Q: The target is the tRNA(fMet)-specific endonuclease VapC: MKAIDTNVLVRFLVCDDADMTERARCLFEQARDKSEPLLIPTLVLLETLWVLRSSYAFSRDTIIESVKQLLVLPSVTFESYGLVRAFIHEATSASTDLADIIIGLQAKTAGAETTMTFDSKAAKSVLFTMMPL

The starting minibinder is: GSSKRKARQKALLLTILIKKVKNLAKFEGDGIYTIKIKAKTKDGEEVEVEVKINPLPFEKDGEEYLFVNASIPSDISPEDAENILKQIREQLQ

The two are predicted to dock like this:
Amino acid sequence: MKAIDTNVLVRFLVCDDADMTERARCLFEQARDKSEPLLIPTLVLLETLWVLRSSYAFSRDTIIESVKQLLVLPSVTFESYGLVRAFIHEATSASTDLADIIIGLQAKTAGAETTMTFDSKAAKSVLFTMMPL
Amino acid sequence: GSSKRKARQKALLLTILIKKVKNLAKFEGDGIYTIKIKAKTKDGEEVEVEVKINPLPFEKDGEEYLFVNASIPSDISPEDAENILKQIREQLQ
Repeated sequence: MKAIDTNVLVRFLVCDDADMTERARCLFEQARDKSEPLLIPTLVLLETLWVLRSSYAFSRDTIIESVKQLLVLPSVTFESYGLVRAFIHEATSASTDLADIIIGLQAKTAGAETTMTFDSKAAKSVLFTMMPL
Repeated sequence: GSSKRKARQKALLLTILIKKVKNLAKFEGDGIYTIKIKAKTKDGEEVEVEVKINPLPFEKDGEEYLFVNASIPSDISPEDAENILKQIREQLQ
């Protein structure tokens, strides 16, 4: 089983470089044909969410939909399907930044009761607690 | 070398799952496609736009699907997104 990095995943999703997108597509097609899905590590998912929002200015809803559709695609598998499903649920029911949702969910999975933050926007999520003051 | 890196143009990413596609074979082995669709700008003007798509066919539970990534210009009306999806589906089926 092989994993992919953020650039491979972004090239597959965004279609902004014909050569790189075609090479990524061939890799995804081979994974489908061999029934050997490509692993998307949680860190790659996190970085991808940040890149799509910050570098490409894609809408929140577009990014969420892309992740939902990746769940169905047999070419890929996720490090934690439970985390990805929880991410989709939280992202569609709240306005919390997408990367922060991943961070907060990963922290809960590791046994944290909350994640402390200086970011008042993140603290609107039940996953986070605002630093005192 | 290059003198400057070009700034990336904003685009609306559209990820579509098309169910019950009976002609999957036409999408095997091919790369990125360009299709033409009718869309409305934010000012309400109807224009024809070229959309790059990256279709990847697959089968699940005996049904055939097409996973499609598409990039469209960001000046297209959000109200028109549903119409854009319909046109992409019609051209790919």

A: Every structure here, and every gain, loss or lack of change in binding, is a computed estimate rather than a measurement.

Q: What does the binder edit F58M do?

A: Binder Phe58, in strand 3, rests against target Val72, Leu73 and Pro74. With methionine, computed binding goes down sharply, and no reliable pose emerges. This nonpolar patch probably prefers a rigid ring to a flexible chain.

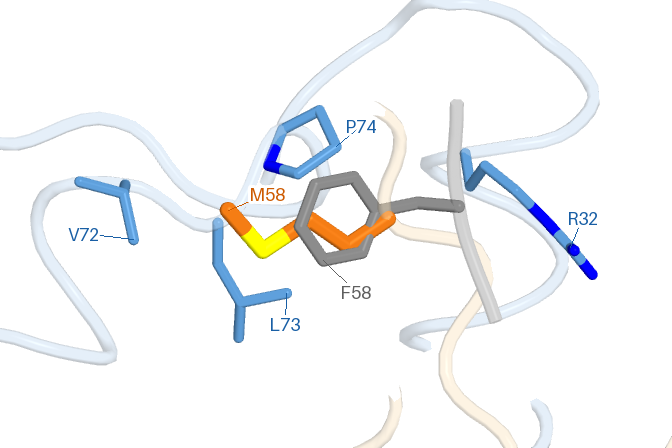
F58M is shown near target Val72, Leu73 and Pro74, with the old side chain gray, the new one orange and target residues blue. Dashes in these pictures mark polar contacts in a single prediction; the discussion ignores those that don't recur across predictions.

Q: What about L17P?

A: Binder Leu17, in strand 1, touches target Val72. The edit is predicted to be harmful, and the new contacts are uncertain. Proline lacks a backbone NH and may distort the strand.

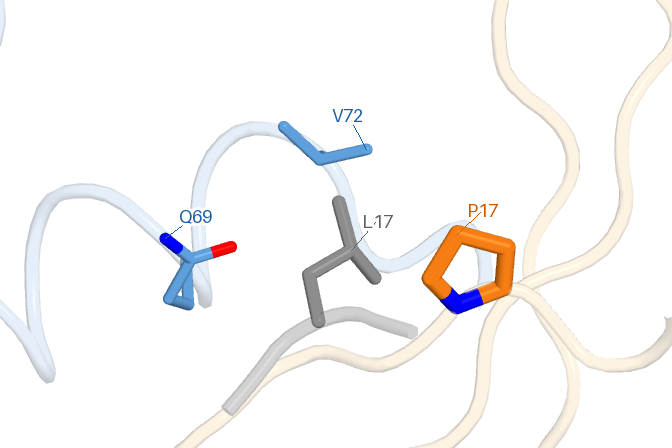
L17P is overlaid on the earlier pose beside target Gln69 and Val72.

Q: And R8V/L12K/L13Q?

A: Binder loop residue Arg8 grazes target Asp16. In strand 1, binder Leu12 grazes target Phe58, while binder Leu13 packs against target Phe58 and Thr62. The variant is predicted to bind much more weakly, with no dependable placement. Making both leucines polar may spoil nonpolar packing, though no edit is isolated.

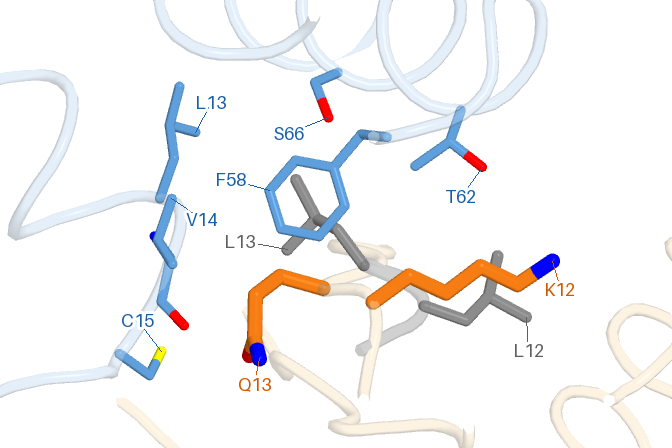
L12K/L13Q is overlaid on the earlier pose near target Phe58 and Thr62.

Q: How does F58I/S71Q fare?

A: Binder Phe58 covers target Val72 through Pro74, and binder Ser71, in strand 4, hydrogen-bonds to the backbone of target Val14. The pair is predicted to be deleterious, and its pose is unresolved. Losing the ring may again matter, but glutamine's share is unknown.

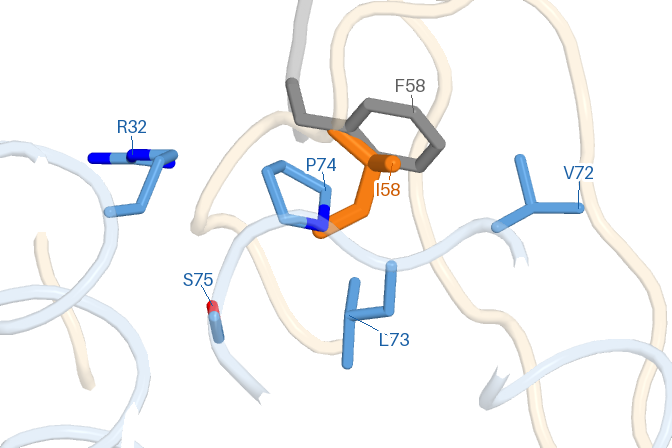
F58I is overlaid on the earlier pose near target Val72, Leu73 and Pro74.

Q: What happens with L12I?

A: Binder Leu12 only brushes target Phe58. The variant is less likely to bind, by the model. It has no trustworthy pose, and so slight an original contact does not explain the loss.

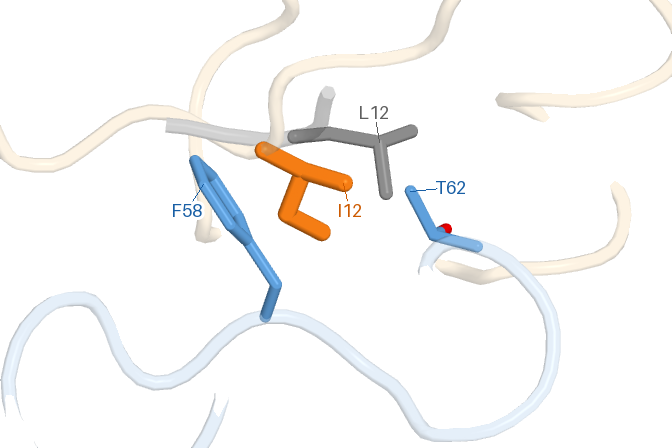
L12I is overlaid on the earlier pose beside target Phe58 and Thr62.

Q: And F67S?

A: Binder Phe67, in strand 4, lies against target Phe12, Gln69, Leu70 and Leu73. Computed binding goes down, so the starting design remains the incumbent. The new geometry is uncertain, but small, polar serine presumably cannot cover this largely hydrophobic surface.

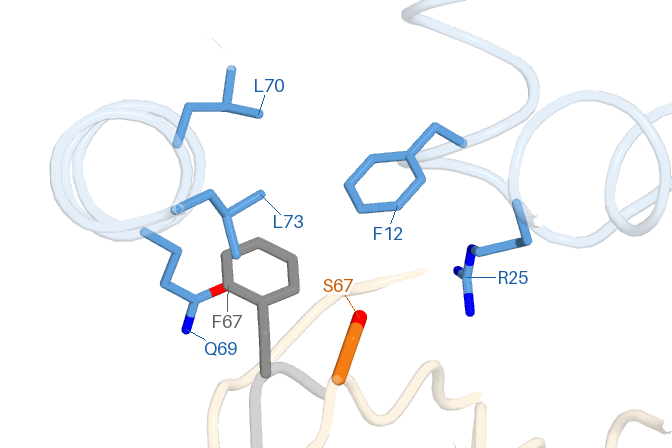
F67S is shown with target Phe12, Gln69, Leu70 and Leu73.

Q: What does L17T/D30K do?

A: Binder Leu17 touches target Val72, and binder loop residue Asp30 hydrogen-bonds through its backbone to target Arg25. This variant is predicted to bind more tightly and becomes the incumbent. Binder Thr17 hydrogen-bonds to target Gln69, and Lys30 keeps the backbone bond. Binder Leu56 gains target Phe28, while binder Leu13 loses target Thr62. The new bond may help, as may a positive charge near target Glu29; their effects cannot be separated.

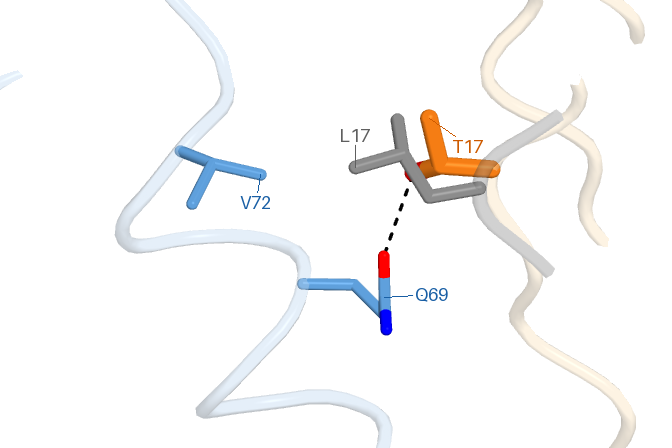
L17T is shown with target Gln69 and Val72.

Q: How about K30W?

A: Binder Lys30 holds target Arg25 through its backbone. Tryptophan is predicted to be strongly deleterious, leaving no credible pose. Its bulk may disturb the loop.

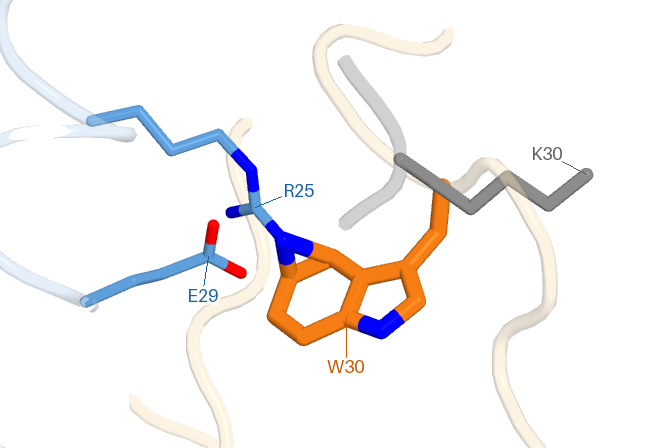
K30W is shown with target Arg25 and Glu29.

Q: And K30Q/N69D?

A: Binder Lys30 has that same backbone bond. Binder Asn69, in strand 4, hydrogen-bonds to the backbone of target Phe12 and touches target Leu13. Computed binding falls steeply, and the contacts are unresolved. Aspartate cannot donate a hydrogen bond as asparagine does, a plausible cost, though losing lysine may contribute.

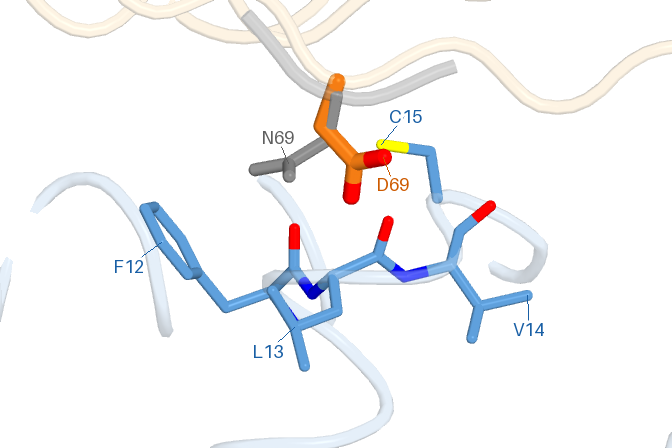
N69D is overlaid on the earlier pose near target Phe12 and Leu13.

Q: What about K30M?

A: This again replaces the binder lysine whose backbone meets target Arg25. It is predicted to be harmful. Binder Met30 only skims that arginine, and binder Leu56 loses target Phe28. The side chain may therefore influence how the loop's backbone sits.

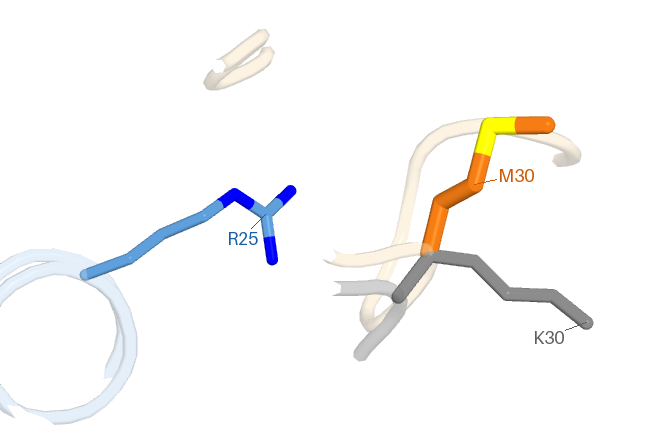
K30M is shown with target Arg25.

Q: What happens with E28K?

A: Binder loop residue Glu28 forms a salt bridge with target Arg32 but lies near the like-charged target Glu29. The variant is predicted to bind more weakly. Binder Lys28 loses the bridge and scarcely reaches target Glu29. Binder Leu13 regains target Thr62, but binder Leu56 loses target Phe28. The bridge apparently outweighs the repulsion.

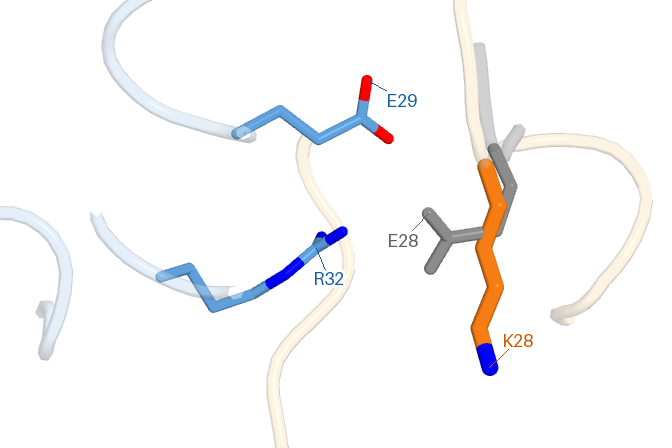
E28K is shown with target Glu29 and Arg32.

Q: And T17H/N54S?

A: Binder Thr17 hydrogen-bonds to target Gln69. Binder Asn54, in strand 3, bonds to the backbone of target Phe12 and packs against target Cys15, Thr21 and Arg25. The variant is far less likely to bind, by the model, and cannot be placed reliably. Serine may be too short for asparagine's contacts, or histidine may fit poorly.

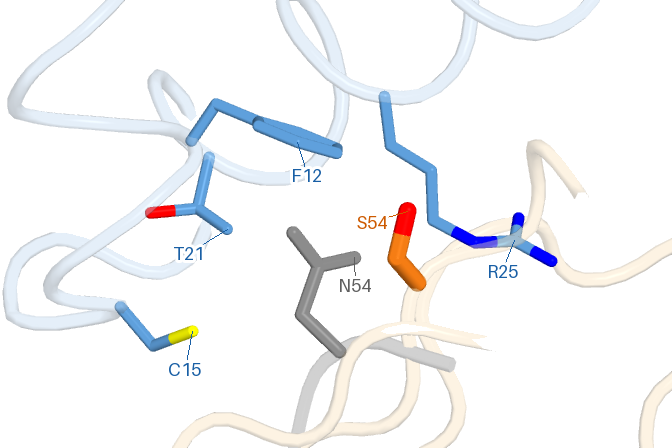
N54S is overlaid on the earlier pose near target Phe12, Cys15, Thr21 and Arg25.

Q: How does L12I/S71L fare?

A: Binder Leu12 lightly touches target Phe58 and Thr62, and binder Ser71 bonds to the backbone of target Val14. The pair is predicted to be beneficial and is carried forward. Binder Leu71 packs against target Val14, Cys15 and Asp16, while binder Ile12 brushes target Phe58. Binder Leu13 regains target Thr62, binder Ile32 reaches target Cys15, and binder Gly31 gains a backbone bond to target Arg25. Since L12I alone is unfavorable in the starting design, leucine's broader packing is the likelier cause, although the backgrounds differ.

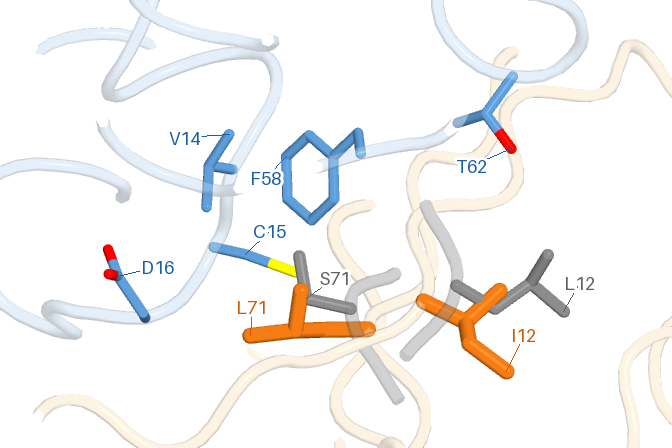
L12I/S71L is shown with target Val14, Cys15, Asp16, Phe58 and Thr62.

Q: What about T17I/F27Y/P55A?

A: In the incumbent, binder Thr17 bonds to target Gln69 through both backbone and side chain. Binder loop residue Phe27 grazes target Arg25 and Glu29, and binder Pro55, in strand 3, grazes that arginine too. Computed binding goes up, making this the incumbent. Binder Ile17 packs against target Gln69 and Val72, and binder Phe58 regains that valine. The backbones of binder Tyr27 and Ala55 bond to target Arg25, while binder Gly31 lets go. Added packing and a better-held arginine may both help, but no edit earns sole credit.

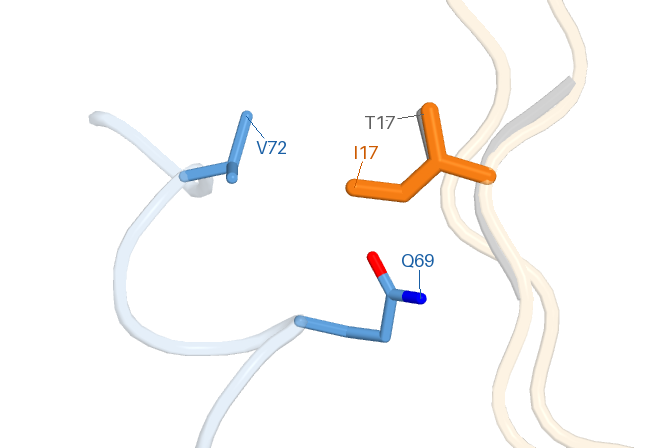
T17I is shown with target Gln69 and Val72.

Q: And I17P/I32L?

A: Binder Ile17 contacts target Gln69 and Val72, while binder loop residue Ile32 sits against target Cys15, Ala18 and Thr21. The variant is predicted to bind far more weakly, with no settled pose. Proline may again disrupt strand 1; leucine's part is unknown.

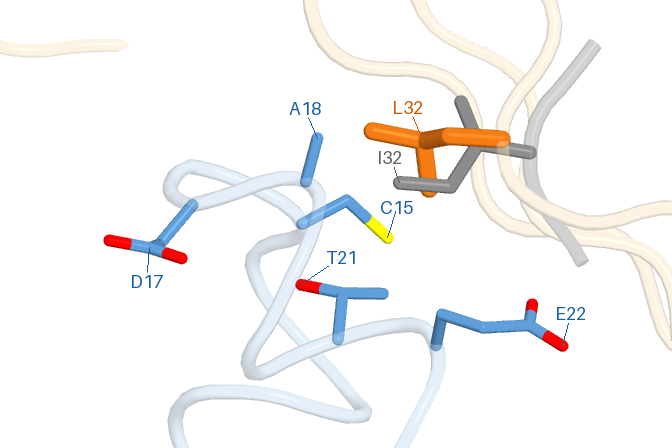
I32L is shown with target Cys15, Ala18 and Thr21.

Q: What does E28Q/F67R do?

A: Binder Glu28 pairs with target Arg32, and binder Phe67 covers target Phe12, Gln69, Leu70 and Leu73. The combination is predicted to be very harmful, and its contacts are uncertain. Glutamine cannot form the salt bridge, and arginine brings charge to a hydrophobic patch; either could be responsible.

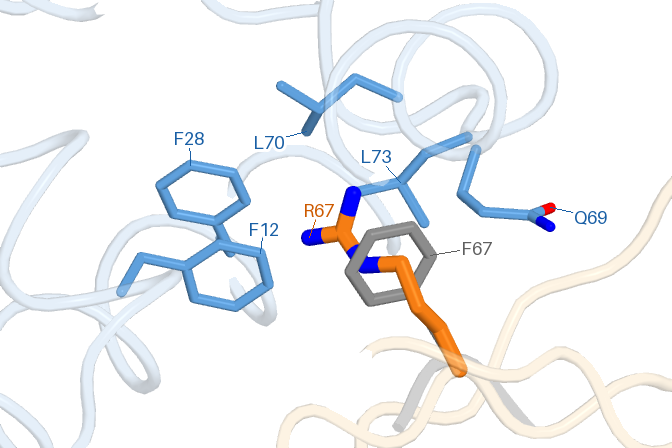
F67R is overlaid on the earlier pose near target Phe12, Leu70 and Leu73.

Q: How about I32V?

A: Binder Ile32 touches target Cys15, Ala18 and Thr21. The edit is predicted to be helpful and is kept. Valine touches the same residues, so the contacts do not explain the gain, though its smaller size may fit more easily.

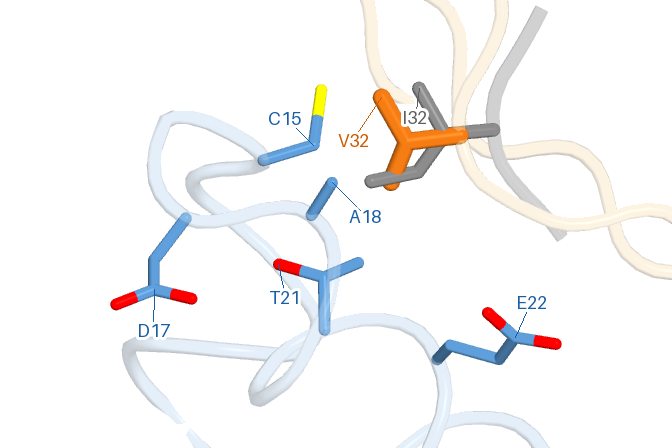
I32V is shown with target Cys15, Ala18 and Thr21.

Q: Which design is best overall?

A: The incumbent, carrying L12I/L17I/F27Y/D30K/I32V/P55A/S71L, has a confidently modelled interface and is predicted to bind far more tightly than the start.

Its sequence is: GSSKRKARQKAILLTIIIKKVKNLAKYEGKGVYTIKIKAKTKDGEEVEVEVKINALPFEKDGEEYLFVNALIPSDISPEDAENILKQIREQLQ

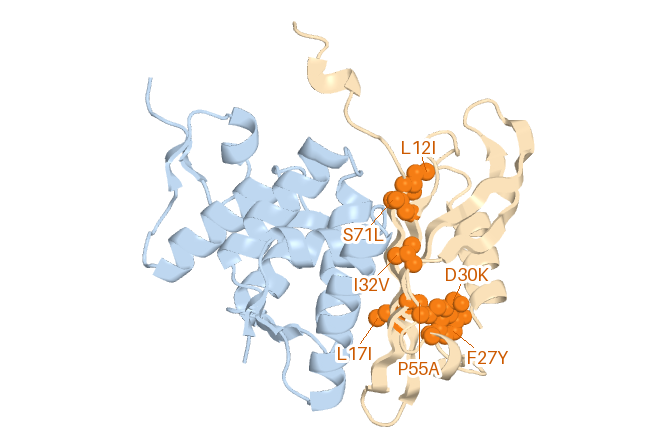
The final complex shows the target in pale blue, the binder in pale orange and side chains that differ from the start as orange spheres.

Q: What does this target want from a binder?

A: The predictions favor phenylalanine at binder positions 58 and 67, covering the hydrophobic surface around target Phe12, Val72 and Leu73. They also favor aliphatic packing by binder Val32 and, judging from combined edits, Leu13, Ile17 and Leu71.

Among polar contacts, they favor binder Glu28 opposite target Arg32, and binder Lys30 in a loop whose backbone engages target Arg25. Binder Asn54 and Asn69, which bond to the backbone of target Phe12, seem worth keeping, though neither is edited alone.

The predictions disfavor proline at binder position 17, tryptophan or methionine at 30, charge reversal at 28, and polar or charged replacements on the hydrophobic patches.